Side-chain changes in a nanobody directed at a Vibrio S24 peptidase

The surface covered by this nanobody was a patch of strands and adjoining loops, mixing nonpolar side chains with charged ones. It belonged to an S24 family peptidase from Vibrio tasmaniensis, possibly a single domain of that protein.

Target sequence: MHKQYLSMNFFPITVDASITNFESPALDYAESNISIDELLIDDPNSMFFVRVSGDSMQGLRIFESDILVVNRKRLPEHLSIVVANYNGAFVVKRLNRHIPALVSIDYFGRESVVPITEDDTLQIEGVVTSTIRALVPEGFRL

Starting nanobody: DVQLQESGGGLVQAGGSLRLSCAASGSLYRLFKVGWWRQAPGKEREFVARIILGVLIKLADSVKGRFTISIDSAENTLALQMNRLKPEDTAVYYCFAKGLTKYWGQGTQVTVSS

Co-folded model of the target and the binder:
Amino acid sequence: MHKQYLSMNFFPITVDASITNFESPALDYAESNISIDELLIDDPNSMFFVRVSGDSMQGLRIFESDILVVNRKRLPEHLSIVVANYNGAFVVKRLNRHIPALVSIDYFGRESVVPITEDDTLQIEGVVTSTIRALVPEGFRL
Amino acid sequence: DVQLQESGGGLVQAGGSLRLSCAASGSLYRLFKVGWWRQAPGKEREFVARIILGVLIKLADSVKGRFTISIDSAENTLALQMNRLKPEDTAVYYCFAKGLTKYWGQGTQVTVSS
């Protein structure tokens, strides 16, 4: 029996992340409802989640223990962030379709470019459309 | 598991054209390499053309300038456009894909009459 997704309040206001330019907030907003599934999931039959291990993609704001939302039907275009099986290892990388290559970008903006050769094995499992990150110390229990 | 099904083979006169299609059960753009090989009677299977990641095209020297390989993303099919066909192009043409493993279609017969 399928469980209904929770519909939760969405407040379409912008919060100010800057302290140094603080202004009194305008309190004119409208309440609405949102479901995480409606926000993130186009087609649940074509999509899946993976958990990130490692830190090689922090320059693209993908961090250890993030949950990636992956779409199998989306075309992996140039610069897509993809989940792929590369020579037997599952990786998350940015796709350069022209070299061709798999690219990682670390926290300091340093690129690692791994050209894909005729002898490699590669299967793109899907295109990453979103990342979900827990900001509480206990993280996600998966 | 990827399943490949060829179509478009047949009999054609020398100098003519033929378009082969290969339907795949999964997205062709997800596969590292897709292409065409052919086997003439009494010969080993030989390379014809391939595309890596939908972009990097290679053709065998014997077909350069006459054959064009492409992917139709809307139909999720791999195509081989064969122009100025010669009797030596007569063969069974196989759709080929490589991801984690190699996948082959059943083949489609192309016969070029002189």

Every structure was a model, and computation, not experiment, decided whether a change strengthened binding, weakened it or left it alone. Numbering ran sequentially along each chain, not by an antibody scheme.

At the outset, the binder's CDR1 reached from target Leu75 and Pro76 to the strand running from Leu122 to Glu125. CDR2 lay against target Arg97 and Pro100, and CDR3 against Asn85 and Gln123. Each candidate was made from, and compared with, the best design so far, which we call the parent sequence.

1. We began with L56H + L100V, and the modelled interface improved. In CDR2, Leu56 had only rested against target Pro100. Histidine kept that contact, added His98 and hydrogen-bonded to the backbone of target Arg97 and His98. In CDR3, Val100 stayed against target Asn85 and Gln123 and gained a backbone hydrogen bond to Gln123. Either mutation could have been responsible, and both entered the parent sequence.

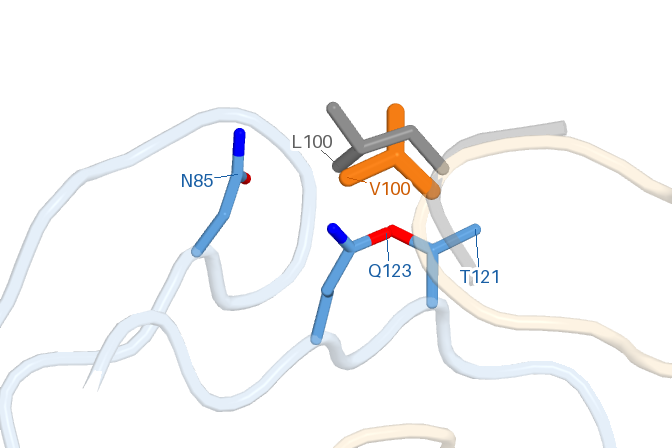
L100V near target Asn85, Thr121 and Gln123, with the old side chain gray, the new one orange and target residues blue. In every panel, a dashed line is a polar contact in that particular model; the text goes by what most predictions agree on, which may be fewer bonds.

2. R50E was computed to be about neutral. In CDR2, it replaced a salt bridge to target Glu118 with a pairing of negative charges, which should repel. However, binder Lys58 formed its own bridge to Glu118, and binder Lys98 bonded to that residue's backbone, perhaps compensating. We kept Arg50.

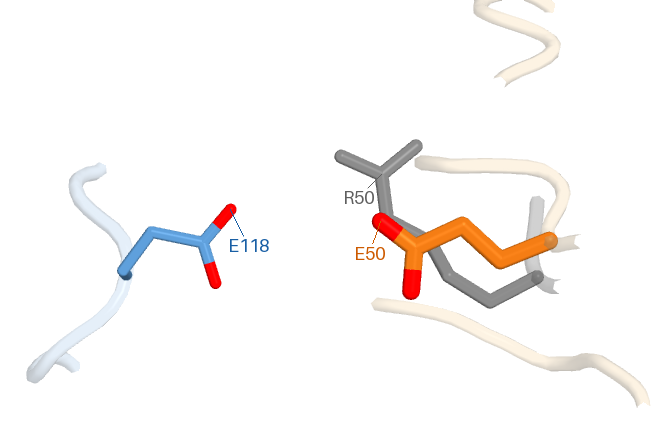
R50E beside target Glu118.

3. With F32L + L53G, predicted binding stayed about level. In CDR1, Leu32 held on to target Leu122 but gave up the phenylalanine's contacts with Ile116 and Glu118. In CDR2, Gly53 preserved the backbone hydrogen bond to target Arg97, with no side chain left to cover Pro100 and Leu122. A tie could mean harmless mutations or opposing ones, and the pair was not adopted.

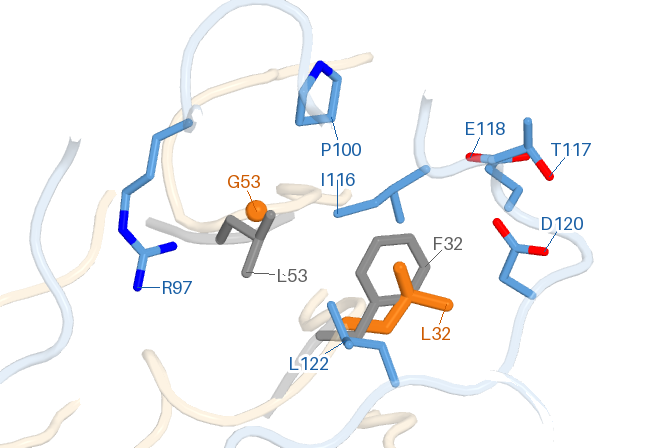
F32L + L53G, with target Arg97, Pro100, Ile116, Glu118 and Leu122.

4. H56Y made a far poorer predicted binder, with no reliable placement on the target. Histidine had combined contact with target His98 and Pro100 with hydrogen bonds to the loop's backbone. The longer tyrosine may have been unable to do the same, though we had no trustworthy contacts to check. His56 stayed.

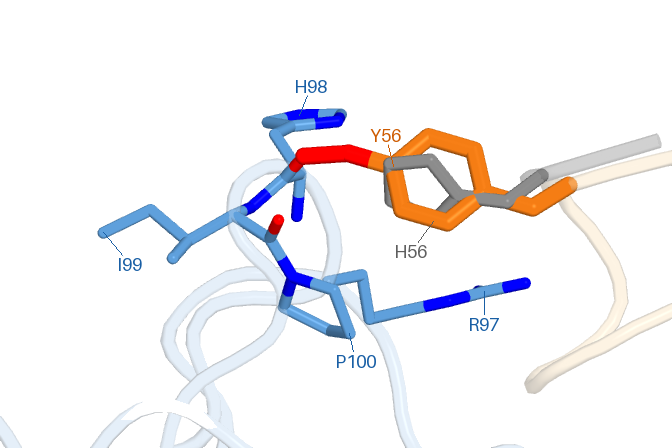
The site of H56Y, near the target loop from Arg97 to Pro100.

5. V55T was computed to be unfavorable. Threonine is close to valine in shape but swaps a methyl for a hydroxyl. This CDR2 residue gained a hydrogen bond to the backbone of target Arg97 and lost its packing against that residue. The bond apparently did not repay the lost nonpolar contact and the cost of taking a hydroxyl out of water, so we retained Val55.

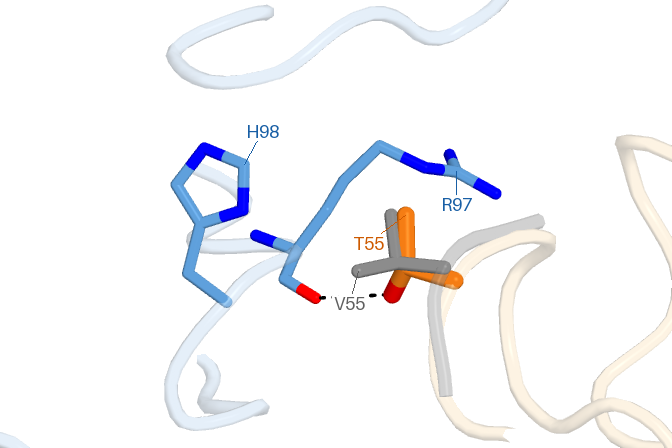
V55T next to target Arg97 and His98.

6. The modelled interface deteriorated with R30K + G54Y. In CDR1, Lys30 kept the main-chain pairing with target Ile124 and bonded to the backbone of Arg72 and Glu125, but the arginine's salt bridge to Glu125 disappeared. In CDR2, Gly54 had only grazed target Arg97, whereas tyrosine reached Leu75. Meanwhile, binder Leu53 came away from target Leu122. We could not apportion the loss, and neither mutation was kept.

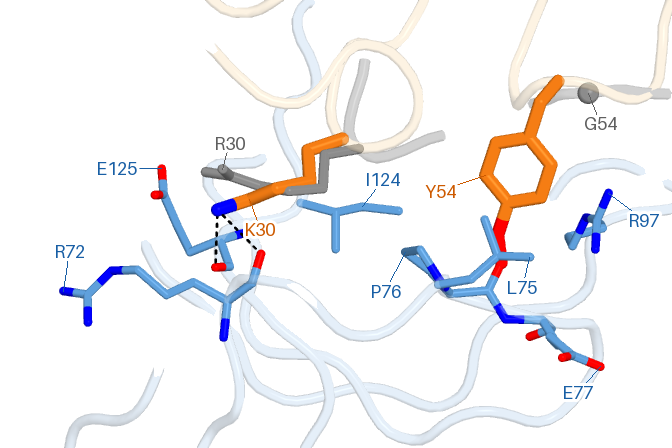
R30K + G54Y among target Arg72, Leu75, Arg97, Ile124 and Glu125.

7. Y29T gave a poorer predicted binder. The tyrosine in CDR1 had spanned target Leu75 and Pro76, while threonine touched only Leu75. Binder Val100 also lost its hydrogen bond to target Gln123. A short side chain probably covered too little of this nonpolar patch, and Tyr29 remained.

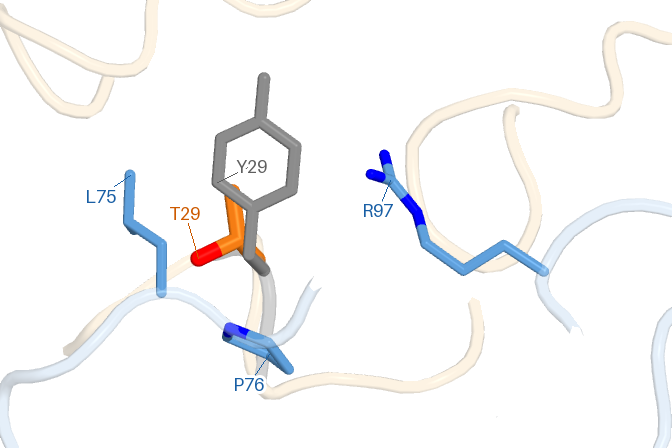
Y29T opposite target Leu75 and Pro76.

8. Y29W, at the same position, left the modelled interface about as good as before. Tryptophan covered target Leu75 and Pro76 and extended to Lys73 and Arg74. This suggested that spanning the leucine and proline was what mattered, with little to gain from the charged residues beyond. The parent sequence was unchanged.

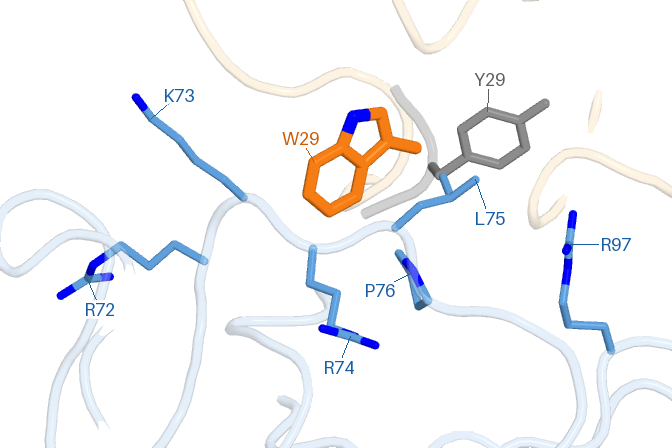
Y29W along the target stretch from Arg72 to Pro76.

9. L53D was computed to be strongly unfavorable, and no dependable binding arrangement emerged. Leucine had nestled against target Pro100 and Leu122. Glycine had been tolerated here alongside F32L, so lost bulk alone seemed an insufficient explanation. More likely, a carboxylate was costly to bury among nonpolar groups. We kept Leu53.

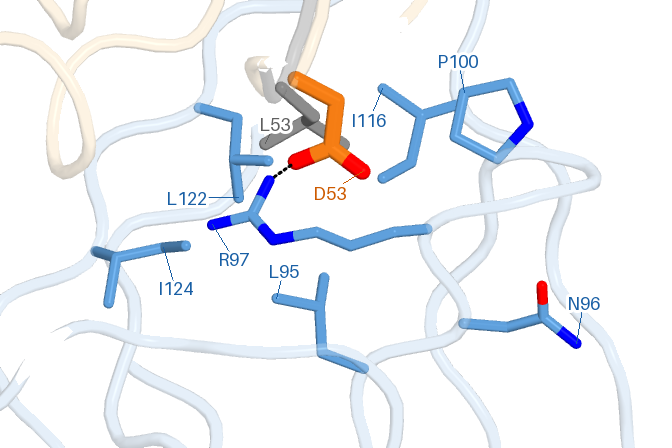
The site of L53D, with target Arg97, Pro100, Ile116 and Leu122.

10. F32L on its own produced a much better predicted binder. Leucine maintained the packing and main-chain hydrogen bond with target Leu122, and traded Ile116 and Glu118 for Asp120. Binder Lys98 gained a bond to the backbone of target Glu118, while binder Val100 lost its bond to Gln123. These exchanges did not fully explain so large a gain, though the smaller side chain may have fitted more easily beside the strand. In hindsight, L53G had probably cancelled this benefit in candidate 3. Leu32 joined the parent sequence.

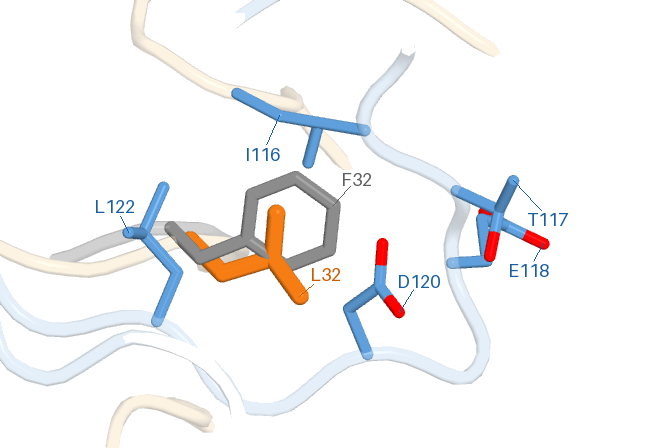
F32L with target Ile116, Glu118, Asp120 and Leu122.

11. With R50Y + G99L, the modelled interface deteriorated sharply, and the nanobody could not be positioned with confidence. Arg50 had bridged to target Glu118, and Gly99 in CDR3 had paired its backbone with that of target Leu122. Since position 50 had accepted even glutamate, crowding at position 99 was a reasonable suspicion, but this pair could not establish it. Both mutations were dropped.

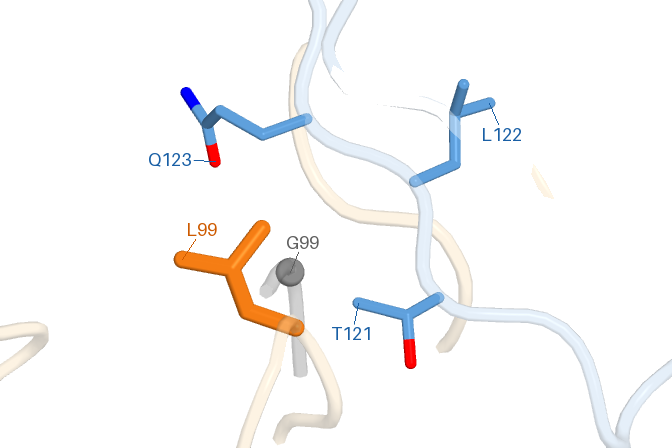
The site of G99L, beside target Thr121, Leu122 and Gln123.

12. G99N was computed to be highly unfavorable. Asparagine kept the backbone bond to target Leu122 and added packing and a hydrogen bond with Gln123. The damage showed in CDR1: Leu31 left target Gln123, Leu32 lost its main-chain bond to Leu122, and Lys33 lost its salt bridge to Glu118. A side chain here seemed to displace the neighboring loop, which would also fit the preceding result. Gly99 stayed.

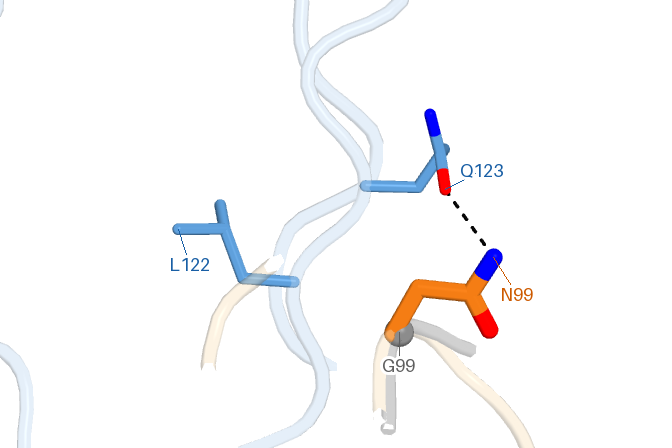
G99N against target Leu122 and Gln123.

13. K33A made no clear difference to predicted binding. The CDR1 lysine had formed a salt bridge with target Glu118, and alanine made no lasting contact. That bridge appeared dispensable, perhaps because binder Arg50 offered another, or because binder Tyr29 and Leu53 gained contacts with target Arg97 and Ile116, respectively. Without a gain, we left Lys33 in place.

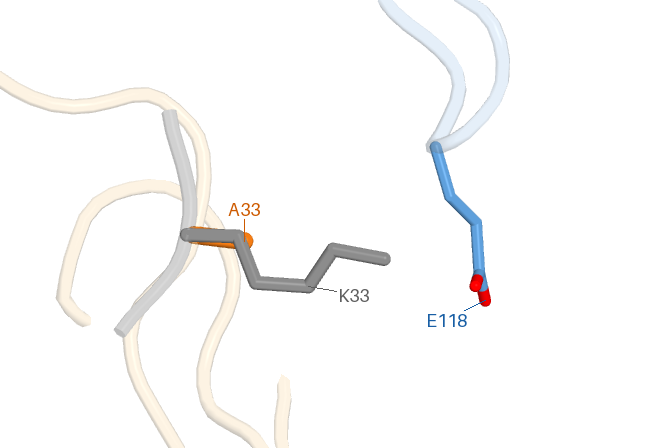
K33A facing target Glu118.

14. Y29F + L32F was a much poorer predicted binder. Phe29 covered target Leu75 and Pro76 as tyrosine had. Phe32 touched target Ile116, Thr117, Glu118 and Leu122, but the main-chain bond to Leu122 was gone. The result agreed with the earlier preference for leucine at position 32, although removing the Tyr29 hydroxyl may also have contributed. The parent sequence stood.

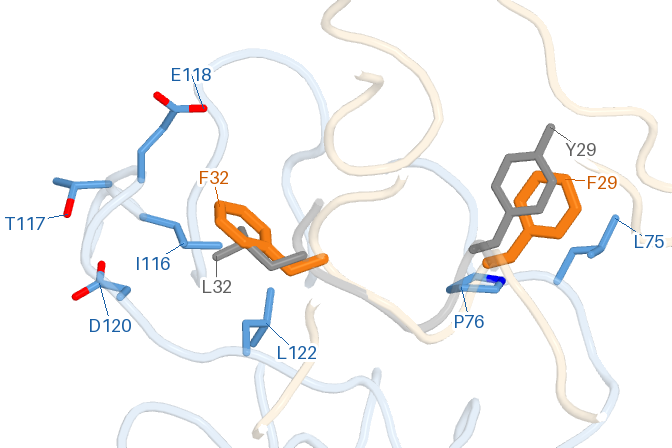
Y29F + L32F, with target Leu75, Pro76, Ile116, Glu118 and Leu122.

15. I52K caused a marked deterioration of the modelled interface. In CDR2, isoleucine had leaned against target Glu118, whereas lysine formed a salt bridge with it and touched Pro100. The contacts alone did not account for the loss. Possibly a charge was unwelcome so near the proline, with binder Lys33 and Arg50 already serving Glu118. The mutation was set aside.

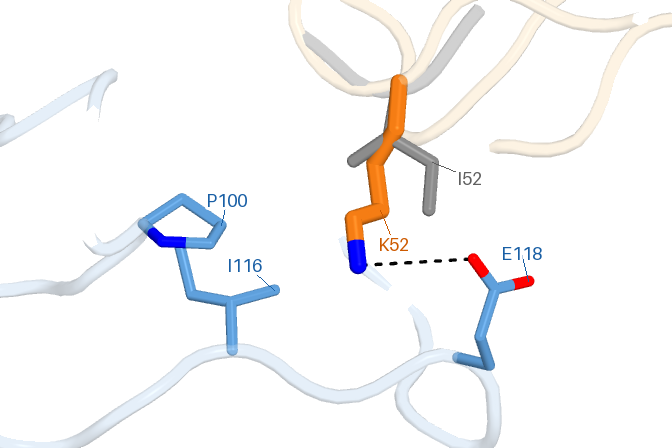
I52K near target Pro100, Ile116 and Glu118.

16. I52F was computed to be favorable. Where isoleucine had met only target Glu118, the ring also lay against Pro100, Ile116 and Thr117. Binder Leu53 shifted from target Leu122 to Ile116, Val55 reached target His98, and Tyr29 made a backbone hydrogen bond to target Arg97. A broad, uncharged side chain seemed to fill this hollow well, and Phe52 was carried forward.

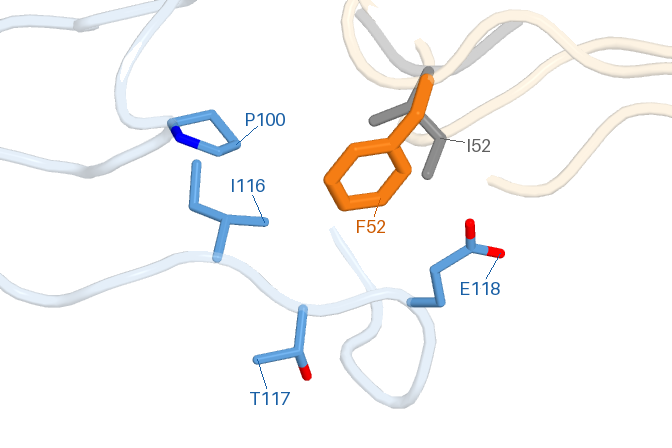
I52F with target Pro100, Ile116, Thr117 and Glu118.

That candidate was the best overall. It carried F32L + I52F + L56H + L100V, had a confidently modelled interface and was a far better predicted binder than the starting nanobody.

Final nanobody: DVQLQESGGGLVQAGGSLRLSCAASGSLYRLLKVGWWRQAPGKEREFVARIFLGVHIKLADSVKGRFTISIDSAENTLALQMNRLKPEDTAVYYCFAKGVTKYWGQGTQVTVSS

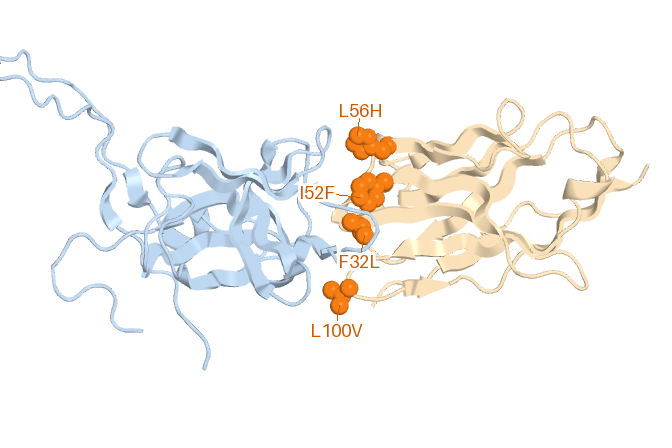
The final complex, with the target pale blue, the binder pale orange and side chains differing from the start as orange spheres.

So what did this target want from a binder? Along its Leu122 to Glu125 strand, the predictions favored main-chain pairing through binder positions 30, 32 and 99, with leucine rather than phenylalanine at 32 and glycine at 99. Arg30 supplied a salt bridge to target Glu125, though its value was never tested alone. Over target Leu75 and Pro76, they favored a large aromatic residue at binder position 29, either tyrosine or tryptophan.

Around target Arg97, Pro100 and Ile116, the predictions favored nonpolar CDR2 side chains: Phe52, Leu53 and Val55. His56 bonded to the target backbone nearby and fared far better than tyrosine, although its advantage over leucine was seen only together with Val100.

The changes to avoid were a charge at binder position 52 or 53, a hydroxyl at 55, a short side chain at 29 and added bulk at 99. The salt bridges from Lys33 and Arg50 to target Glu118 could each be given up with little predicted effect. Overall, the predictions favored close nonpolar fit and undisturbed backbone pairing over additional polar contacts.